# Designing an antibody Fv against ThiS

The target was the bacterial thiamine biosynthesis protein ThiS.

Target sequence: MNLIINGENREIIHSSTVLELLQELSLNPEITIVERNLEIVGKELYGNEPIAAGDAIEIIRFMGGG

Starting Fv, with VH and VL each numbered sequentially: VH: QVQLQQSGPEDVKPGASVKISCKASGYPITSSAAYWNWVKQSPGKGLEWLAHIDPYGTTYYNPSLKSRATLTVDKSSSTVYLELRSLTSEDSSVYYCARFQDHVLVPSTDYWGQGTTVTVSS VL: DIVMTQTPSSLPVSLGDQASISCRSSQSLLDSDDIEGLEWYLQKPGQSPKLLIYKASERASGVPDRFSGSGSGTDFTLKISRVEAEDLGIYYCFQTYQFPFTFGAGTKLELK

All structures and changes in binding described here were predicted by computation, and none was measured.

## 1. VH Y35E

VH Y35E, in CDR-H1, lowered predicted affinity relative to the starting design, which remained the baseline. The tyrosine had rested against target I60 and M63 and hydrogen-bonded to the M63 backbone. Glutamate kept only the side-chain contact with M63, and VH V104 lost its backbone hydrogen bond to target I59. A charged group was probably a poor substitute for a ring on this hydrophobic surface.

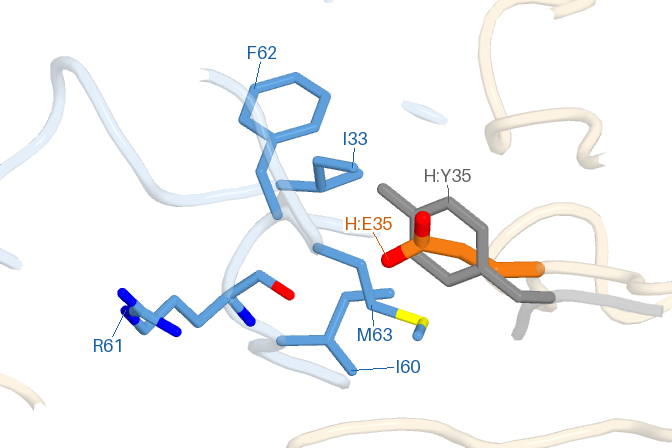
VH Y35E beside target I60 and M63, with the old side chain in gray, the new one in orange and target residues in blue. These views use one predicted model apiece and draw its polar contacts as dashes; the text follows the consensus of the predictions, so the two can differ.

## 2. VH T30W

With VH T30W, predicted affinity was essentially unchanged, and the baseline was kept. Threonine only grazed target L38, and the much larger tryptophan did the same. This CDR-H1 position seemed to lie at the rim of the interface, where extra bulk found little to cover.

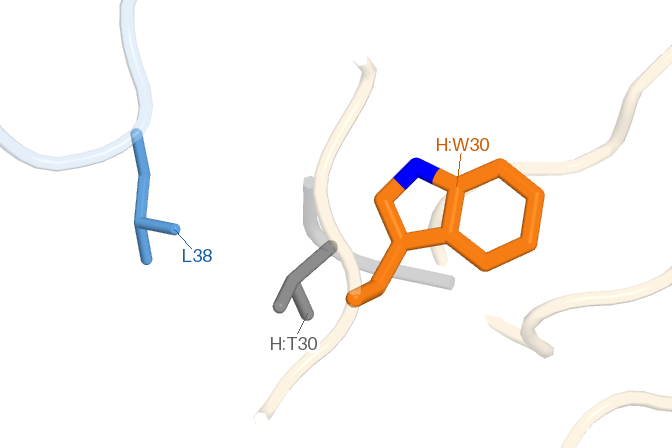
VH T30W and target L38.

## 3. VH D54F, VH D102E and VL D31T

Combining VH D54F, VH D102E and VL D31T gave much lower predicted affinity, so none was retained. In the baseline, VH D102 in CDR-H3 and VL D31 in CDR-L1 formed salt bridges with target R61, while VH D54 in CDR-H2 brushed target F62. The mutant could not be placed reliably on the target, leaving no new contacts to interpret. Lengthening one of the arginine's acidic partners while removing the other may have been disruptive, but the phenylalanine could also have been responsible.

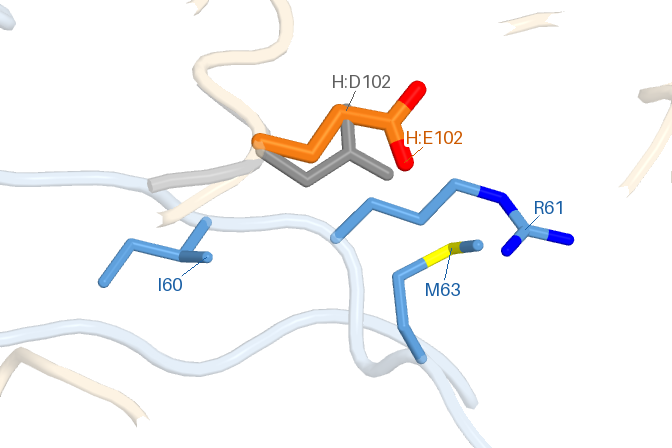
VH D102E with target I60, R61 and M63.

## 4. VH Y35T and VL F99R

Predicted affinity was lower for VH Y35T with VL F99R, and the baseline stood. Threonine gave up the tyrosine's contacts with target I60 and M63, including the hydrogen bond, and only skimmed F62. In CDR-L3, arginine made marginal contact around target G64, much as phenylalanine had. VH L105 also lost contact with target L27. The result was consistent with a need for a ring at VH 35, although the arginine may have contributed.

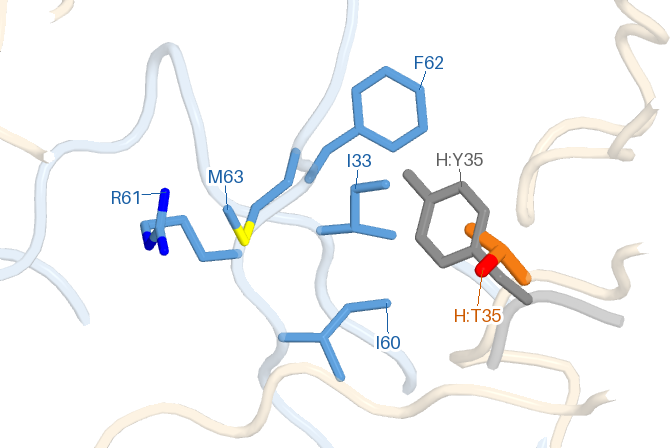
VH Y35T with target I60, F62 and M63.

## 5. VH D102Q and VL D33N

VH D102Q with VL D33N raised predicted affinity, and this mutant became the baseline. VH Q102 kept the backbone hydrogen bond to target R61, replaced the salt bridge with a side-chain hydrogen bond and reached M63. In CDR-L1, VL D33 had hydrogen-bonded to target N28 and touched I31. Asparagine lay against L27, N28 and I31 and hydrogen-bonded to T32 and the N28 backbone.

Amides can both donate and accept hydrogen bonds and cost less to bury than carboxylates, which may have suited these partly hydrophobic sites. Neither change was tested alone, so the credit could not be divided.

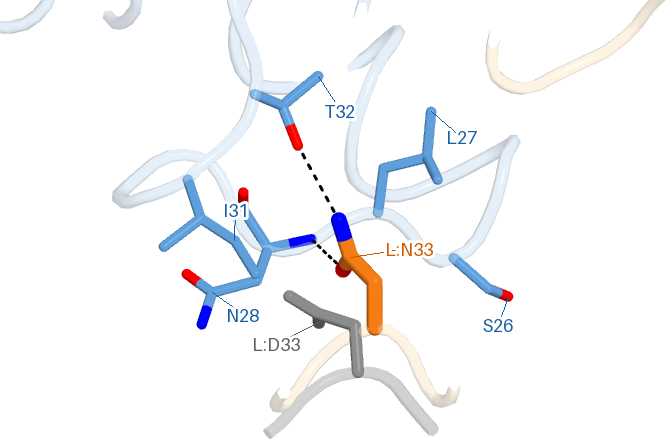
VL D33N near target L27, N28, I31 and T32, with the old binder laid onto the new pose.

## 6. VH P55E and VL F101Y

The mutant carrying VH P55E and VL F101Y had far lower predicted affinity and was discarded. VH P55, in CDR-H2, had sat against target I33, I40 and I60, and VL F101, in CDR-L3, against M63 and G64. No dependable model of the mutant complex emerged. Putting a charge among isoleucines was a plausible cause, but so were the loss of proline's rigidity and the added tyrosine hydroxyl.

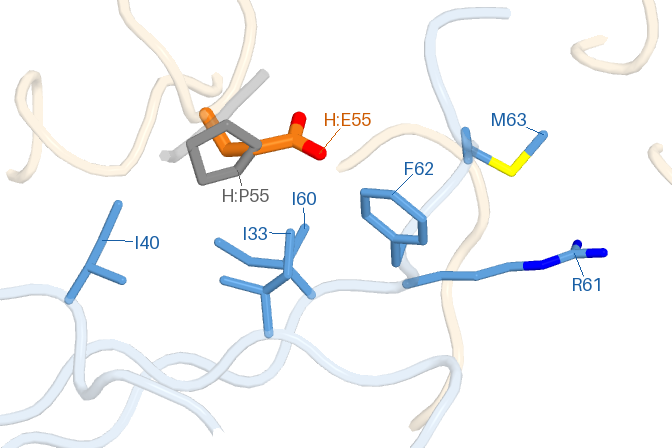
VH P55E with target I33, I40 and I60.

## 7. VH Y35H and VH L105H

VH Y35H with VH L105H left predicted affinity about where it was, and neither was carried forward. VH H35 preserved the baseline tyrosine's contact with target M63 and its hydrogen bond to the R61 backbone, but lost the bond to the M63 backbone. In CDR-H3, VH L105 had been making only loose contacts around target R10 and L25, whereas histidine settled against L27. Both sites appeared to tolerate a small polar ring, though a gain at one could have masked a loss at the other.

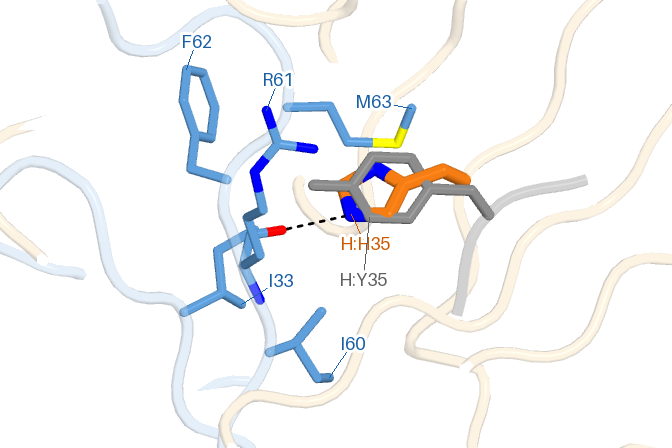
VH Y35H with target R61 and M63.

## 8. VH Q102I

Predicted affinity fell with VH Q102I, so glutamine stayed. Isoleucine retained the backbone hydrogen bond to target R61 and lay against R61 and M63, but could not reproduce glutamine's side-chain hydrogen bond to the arginine. Nearby contacts shifted both ways: VH H103 and V104 lost touch with target N6 and I60 respectively, while VH L105 gained L27. This single change suggested that hydrophobic contact did not make up for a polar partner to R61, although isoleucine's branched shape may also have mattered.

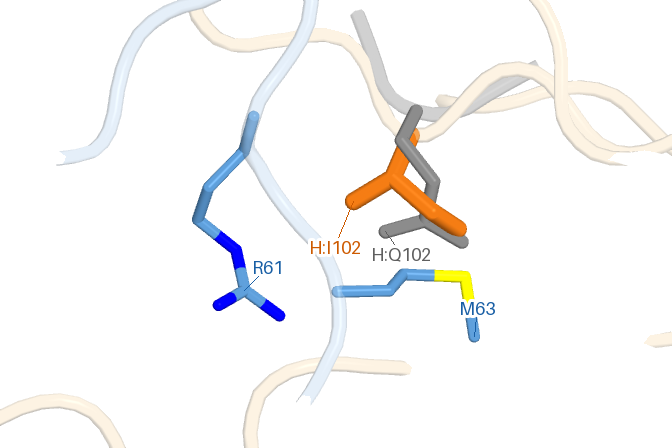
VH Q102I with target R61 and M63.

## 9. VH S32I, VH A34R and VL S32H

Together, VH S32I, VH A34R and VL S32H lowered predicted affinity, leaving the baseline in place. In CDR-H1, I32 made the same contacts as serine, a backbone hydrogen bond to target E35 and a contact with I40. VH R34 formed a salt bridge with target E58, where alanine had merely brushed I60. In CDR-L1, histidine forfeited serine's hydrogen bond to target N28, and VH Y35 also lost its bond to the R61 backbone. The new salt bridge apparently did not offset the losses, which could not be traced to one change.

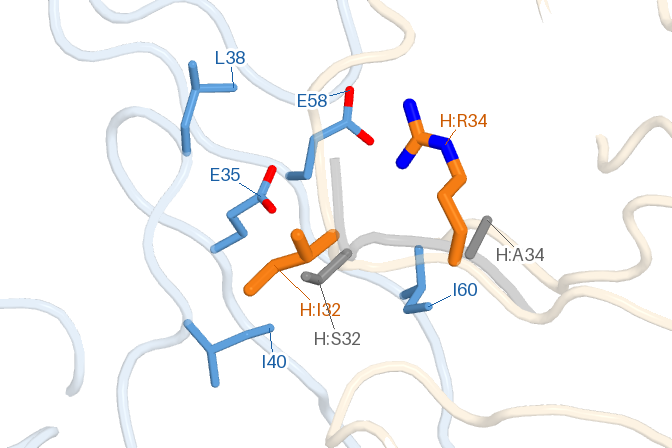
VH S32I and VH A34R with target E35, I40, E58 and I60.

## 10. VH L105F

VH L105F gave higher predicted affinity and was adopted into the baseline. Leucine had only skirted target I5, N6, R10, L25 and I59, whereas phenylalanine sat firmly against L25 and L27. The gain came despite VH V104 losing contact with L27 and VH A33 with E35. A broad nonpolar ring probably covered the target's leucines better than either leucine or the smaller, more polar histidine of mutant 7.

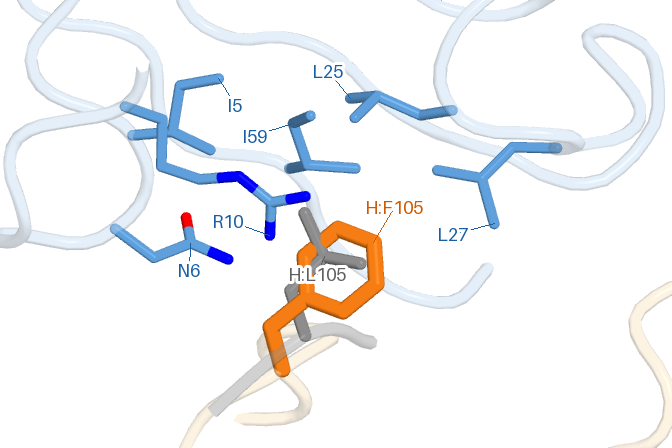
VH L105F with target R10, L25 and L27.

## 11. VH S32K and VH Y35F

There was no appreciable shift in predicted affinity with VH S32K and VH Y35F, and the baseline was unchanged. Lysine kept the backbone hydrogen bond to target E35 but traded serine's side-chain bond for a salt bridge with E39 and a contact with I40. Phenylalanine lost the tyrosine's hydrogen bonds to the backbone of target R61 and M63, and instead nestled against I33, F62 and M63. The hydroxyl therefore looked dispensable, unless the lysine was compensating for it.

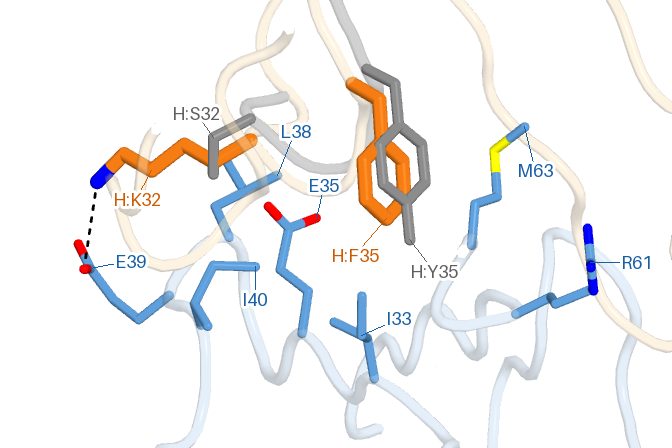
VH Y35F and VH S32K with target I33, E35, E39, I40 and M63.

## 12. VH F100M

VH F100M reduced predicted affinity and was not kept. Both side chains made only slight contact with target M63, so the direct contacts did not explain the drop. Further along CDR-H3, VH V104 lost contact with target I60 and R61. The phenylalanine may have been supporting the loop's shape in a way that flexible methionine could not.

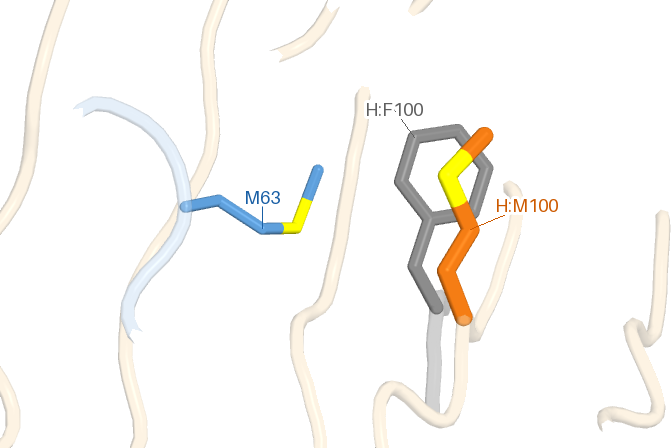
VH F100M and target M63.

## 13. VH P55V, VH F100L and VL F101Y

Predicted affinity dropped sharply with VH P55V, VH F100L and VL F101Y, and all were dropped. Valine touched target I33 and I40 as proline had, while leucine lost even the phenylalanine's faint contact with M63. VL Y101 gained a hydrogen bond to the M63 backbone but no longer lay against G64. Elsewhere, VL T96 lost its backbone bond to target G64, and VH H103 and V104 lost contact with I60 and R61 respectively.

Like mutant 6, this one replaced VH P55 and carried VL F101Y, and like mutant 12 it removed VH F100. Any of these could have unsettled the loops.

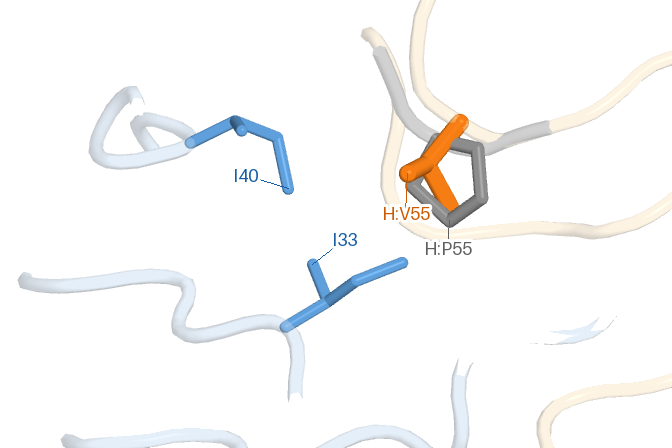
VH P55V with target I33 and I40.

## 14. VH Y35F, VL Q98E and VL F99L

Predicted affinity was higher with VH Y35F, VL Q98E and VL F99L, and all three entered the baseline. VH F35 again exchanged the tyrosine's hydrogen bonds for nonpolar contact with target I33 and F62, while staying against M63. VH D54 and Q101 gained contacts with target F62 and I60 respectively. In CDR-L3, E98 grazed target G64 as glutamine had, and L99 touched it less than phenylalanine had.

Much the same rearrangement had appeared in mutant 11 without a gain, so the contacts did not explain the difference. The VL changes may have helped indirectly, or VH S32K may have concealed a benefit of Y35F.

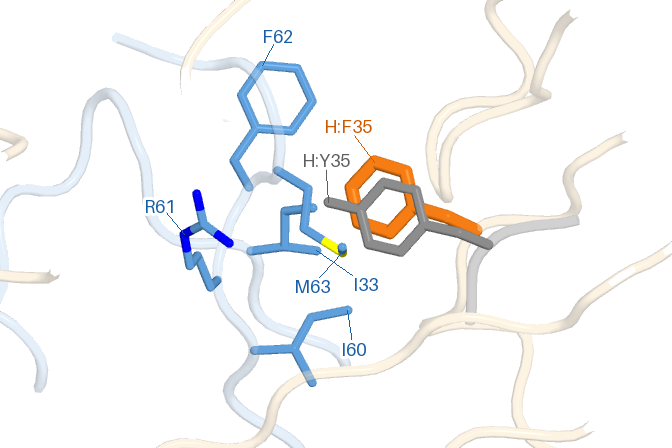
VH Y35F with target I33, F62 and M63.

## 15. VH S32L, VH A34L and VL G37R

VH S32L, VH A34L and VL G37R produced a large fall in predicted affinity, and the baseline held. VH L32 kept the backbone bond to target E35 and touched I40, but lost serine's side-chain bond. VH L34 was no more engaged with target I60 than alanine had been. In CDR-L1, R37 hydrogen-bonded to the target F62 backbone, while VL D31 lost contact with I31, VL S32 with N28 and VH Q102 with M63. Replacing a glycine near target R61 with a bulky residue of like charge may have disturbed this region, although that change was not isolated.

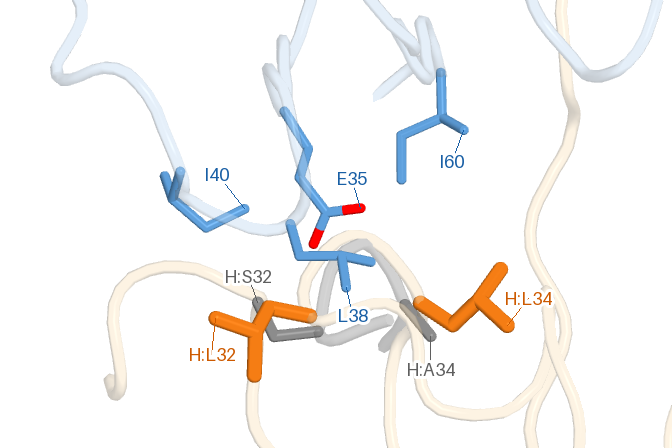
VH S32L and VH A34L with target E35, I40 and I60.

## 16. VH T30K

Predicted affinity held roughly steady with VH T30K, which was not adopted. Lysine made fuller contact with target L38 than threonine had, and VH S32 gained contact with I40. As with tryptophan in mutant 2, the side chain at this peripheral position seemed to matter little.

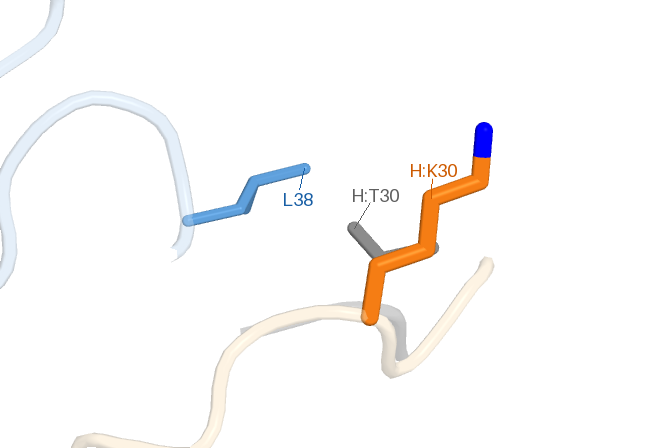
VH T30K and target L38.

## The final design

The best design was mutant 14, with far higher predicted affinity than the start and a confidently modelled interface. It carried VH Y35F, D102Q and L105F, and VL D33N, Q98E and F99L.

Final sequence: VH: QVQLQQSGPEDVKPGASVKISCKASGYPITSSAAFWNWVKQSPGKGLEWLAHIDPYGTTYYNPSLKSRATLTVDKSSSTVYLELRSLTSEDSSVYYCARFQQHVFVPSTDYWGQGTTVTVSS VL: DIVMTQTPSSLPVSLGDQASISCRSSQSLLDSNDIEGLEWYLQKPGQSPKLLIYKASERASGVPDRFSGSGSGTDFTLKISRVEAEDLGIYYCFQTYELPFTFGAGTKLELK

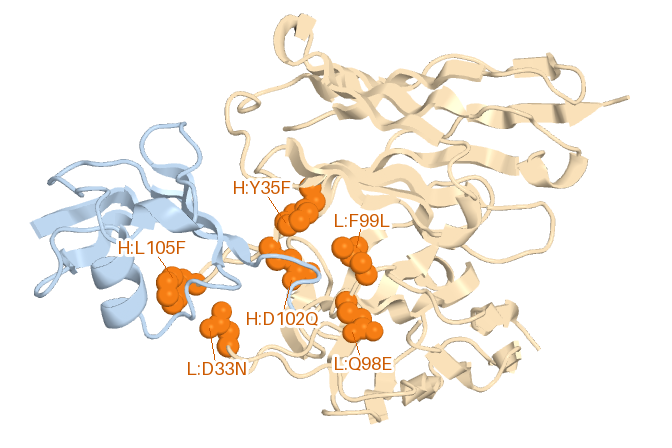
The final complex, with the target in pale blue, the binder in pale orange and side chains that differ from the start as orange spheres.

## What the predictions favor against ThiS

The modelled interface centered on target I59 to G66. CDR-H3 formed backbone hydrogen bonds to I59 and R61, and CDR-L3 to G64 and G66. At R61, the predictions favored a mix of polar partners: salt bridges from VL D31 and E39, and a neutral hydrogen bond from VH Q102, where isoleucine did worse. The amides at VH 102 and VL 33 were favored as a pair, with the latter binding around target N28 and T32.

The hydrophobic patches suited aromatic rings. Phenylalanine at VH 105, against target L25 and L27, gave the only gain attributable to a single change. At VH 35, facing target I33, F62 and M63, phenylalanine, tyrosine and histidine were all workable, whereas mutants with glutamate or threonine did worse. VH P55 and Y56 covered target I33 and I40, and VH S31 to A33 hydrogen-bonded to E35.

The predictions argued for keeping VH F100 despite its modest direct contact. On weaker evidence from combined changes, they also argued against replacing VH P55 or VL F101, or putting bulky residues at VH 34 or VL 37. Larger side chains at VH 30 brought no benefit, and new salt bridges to target E39 or E58 came with no net gain in predicted affinity.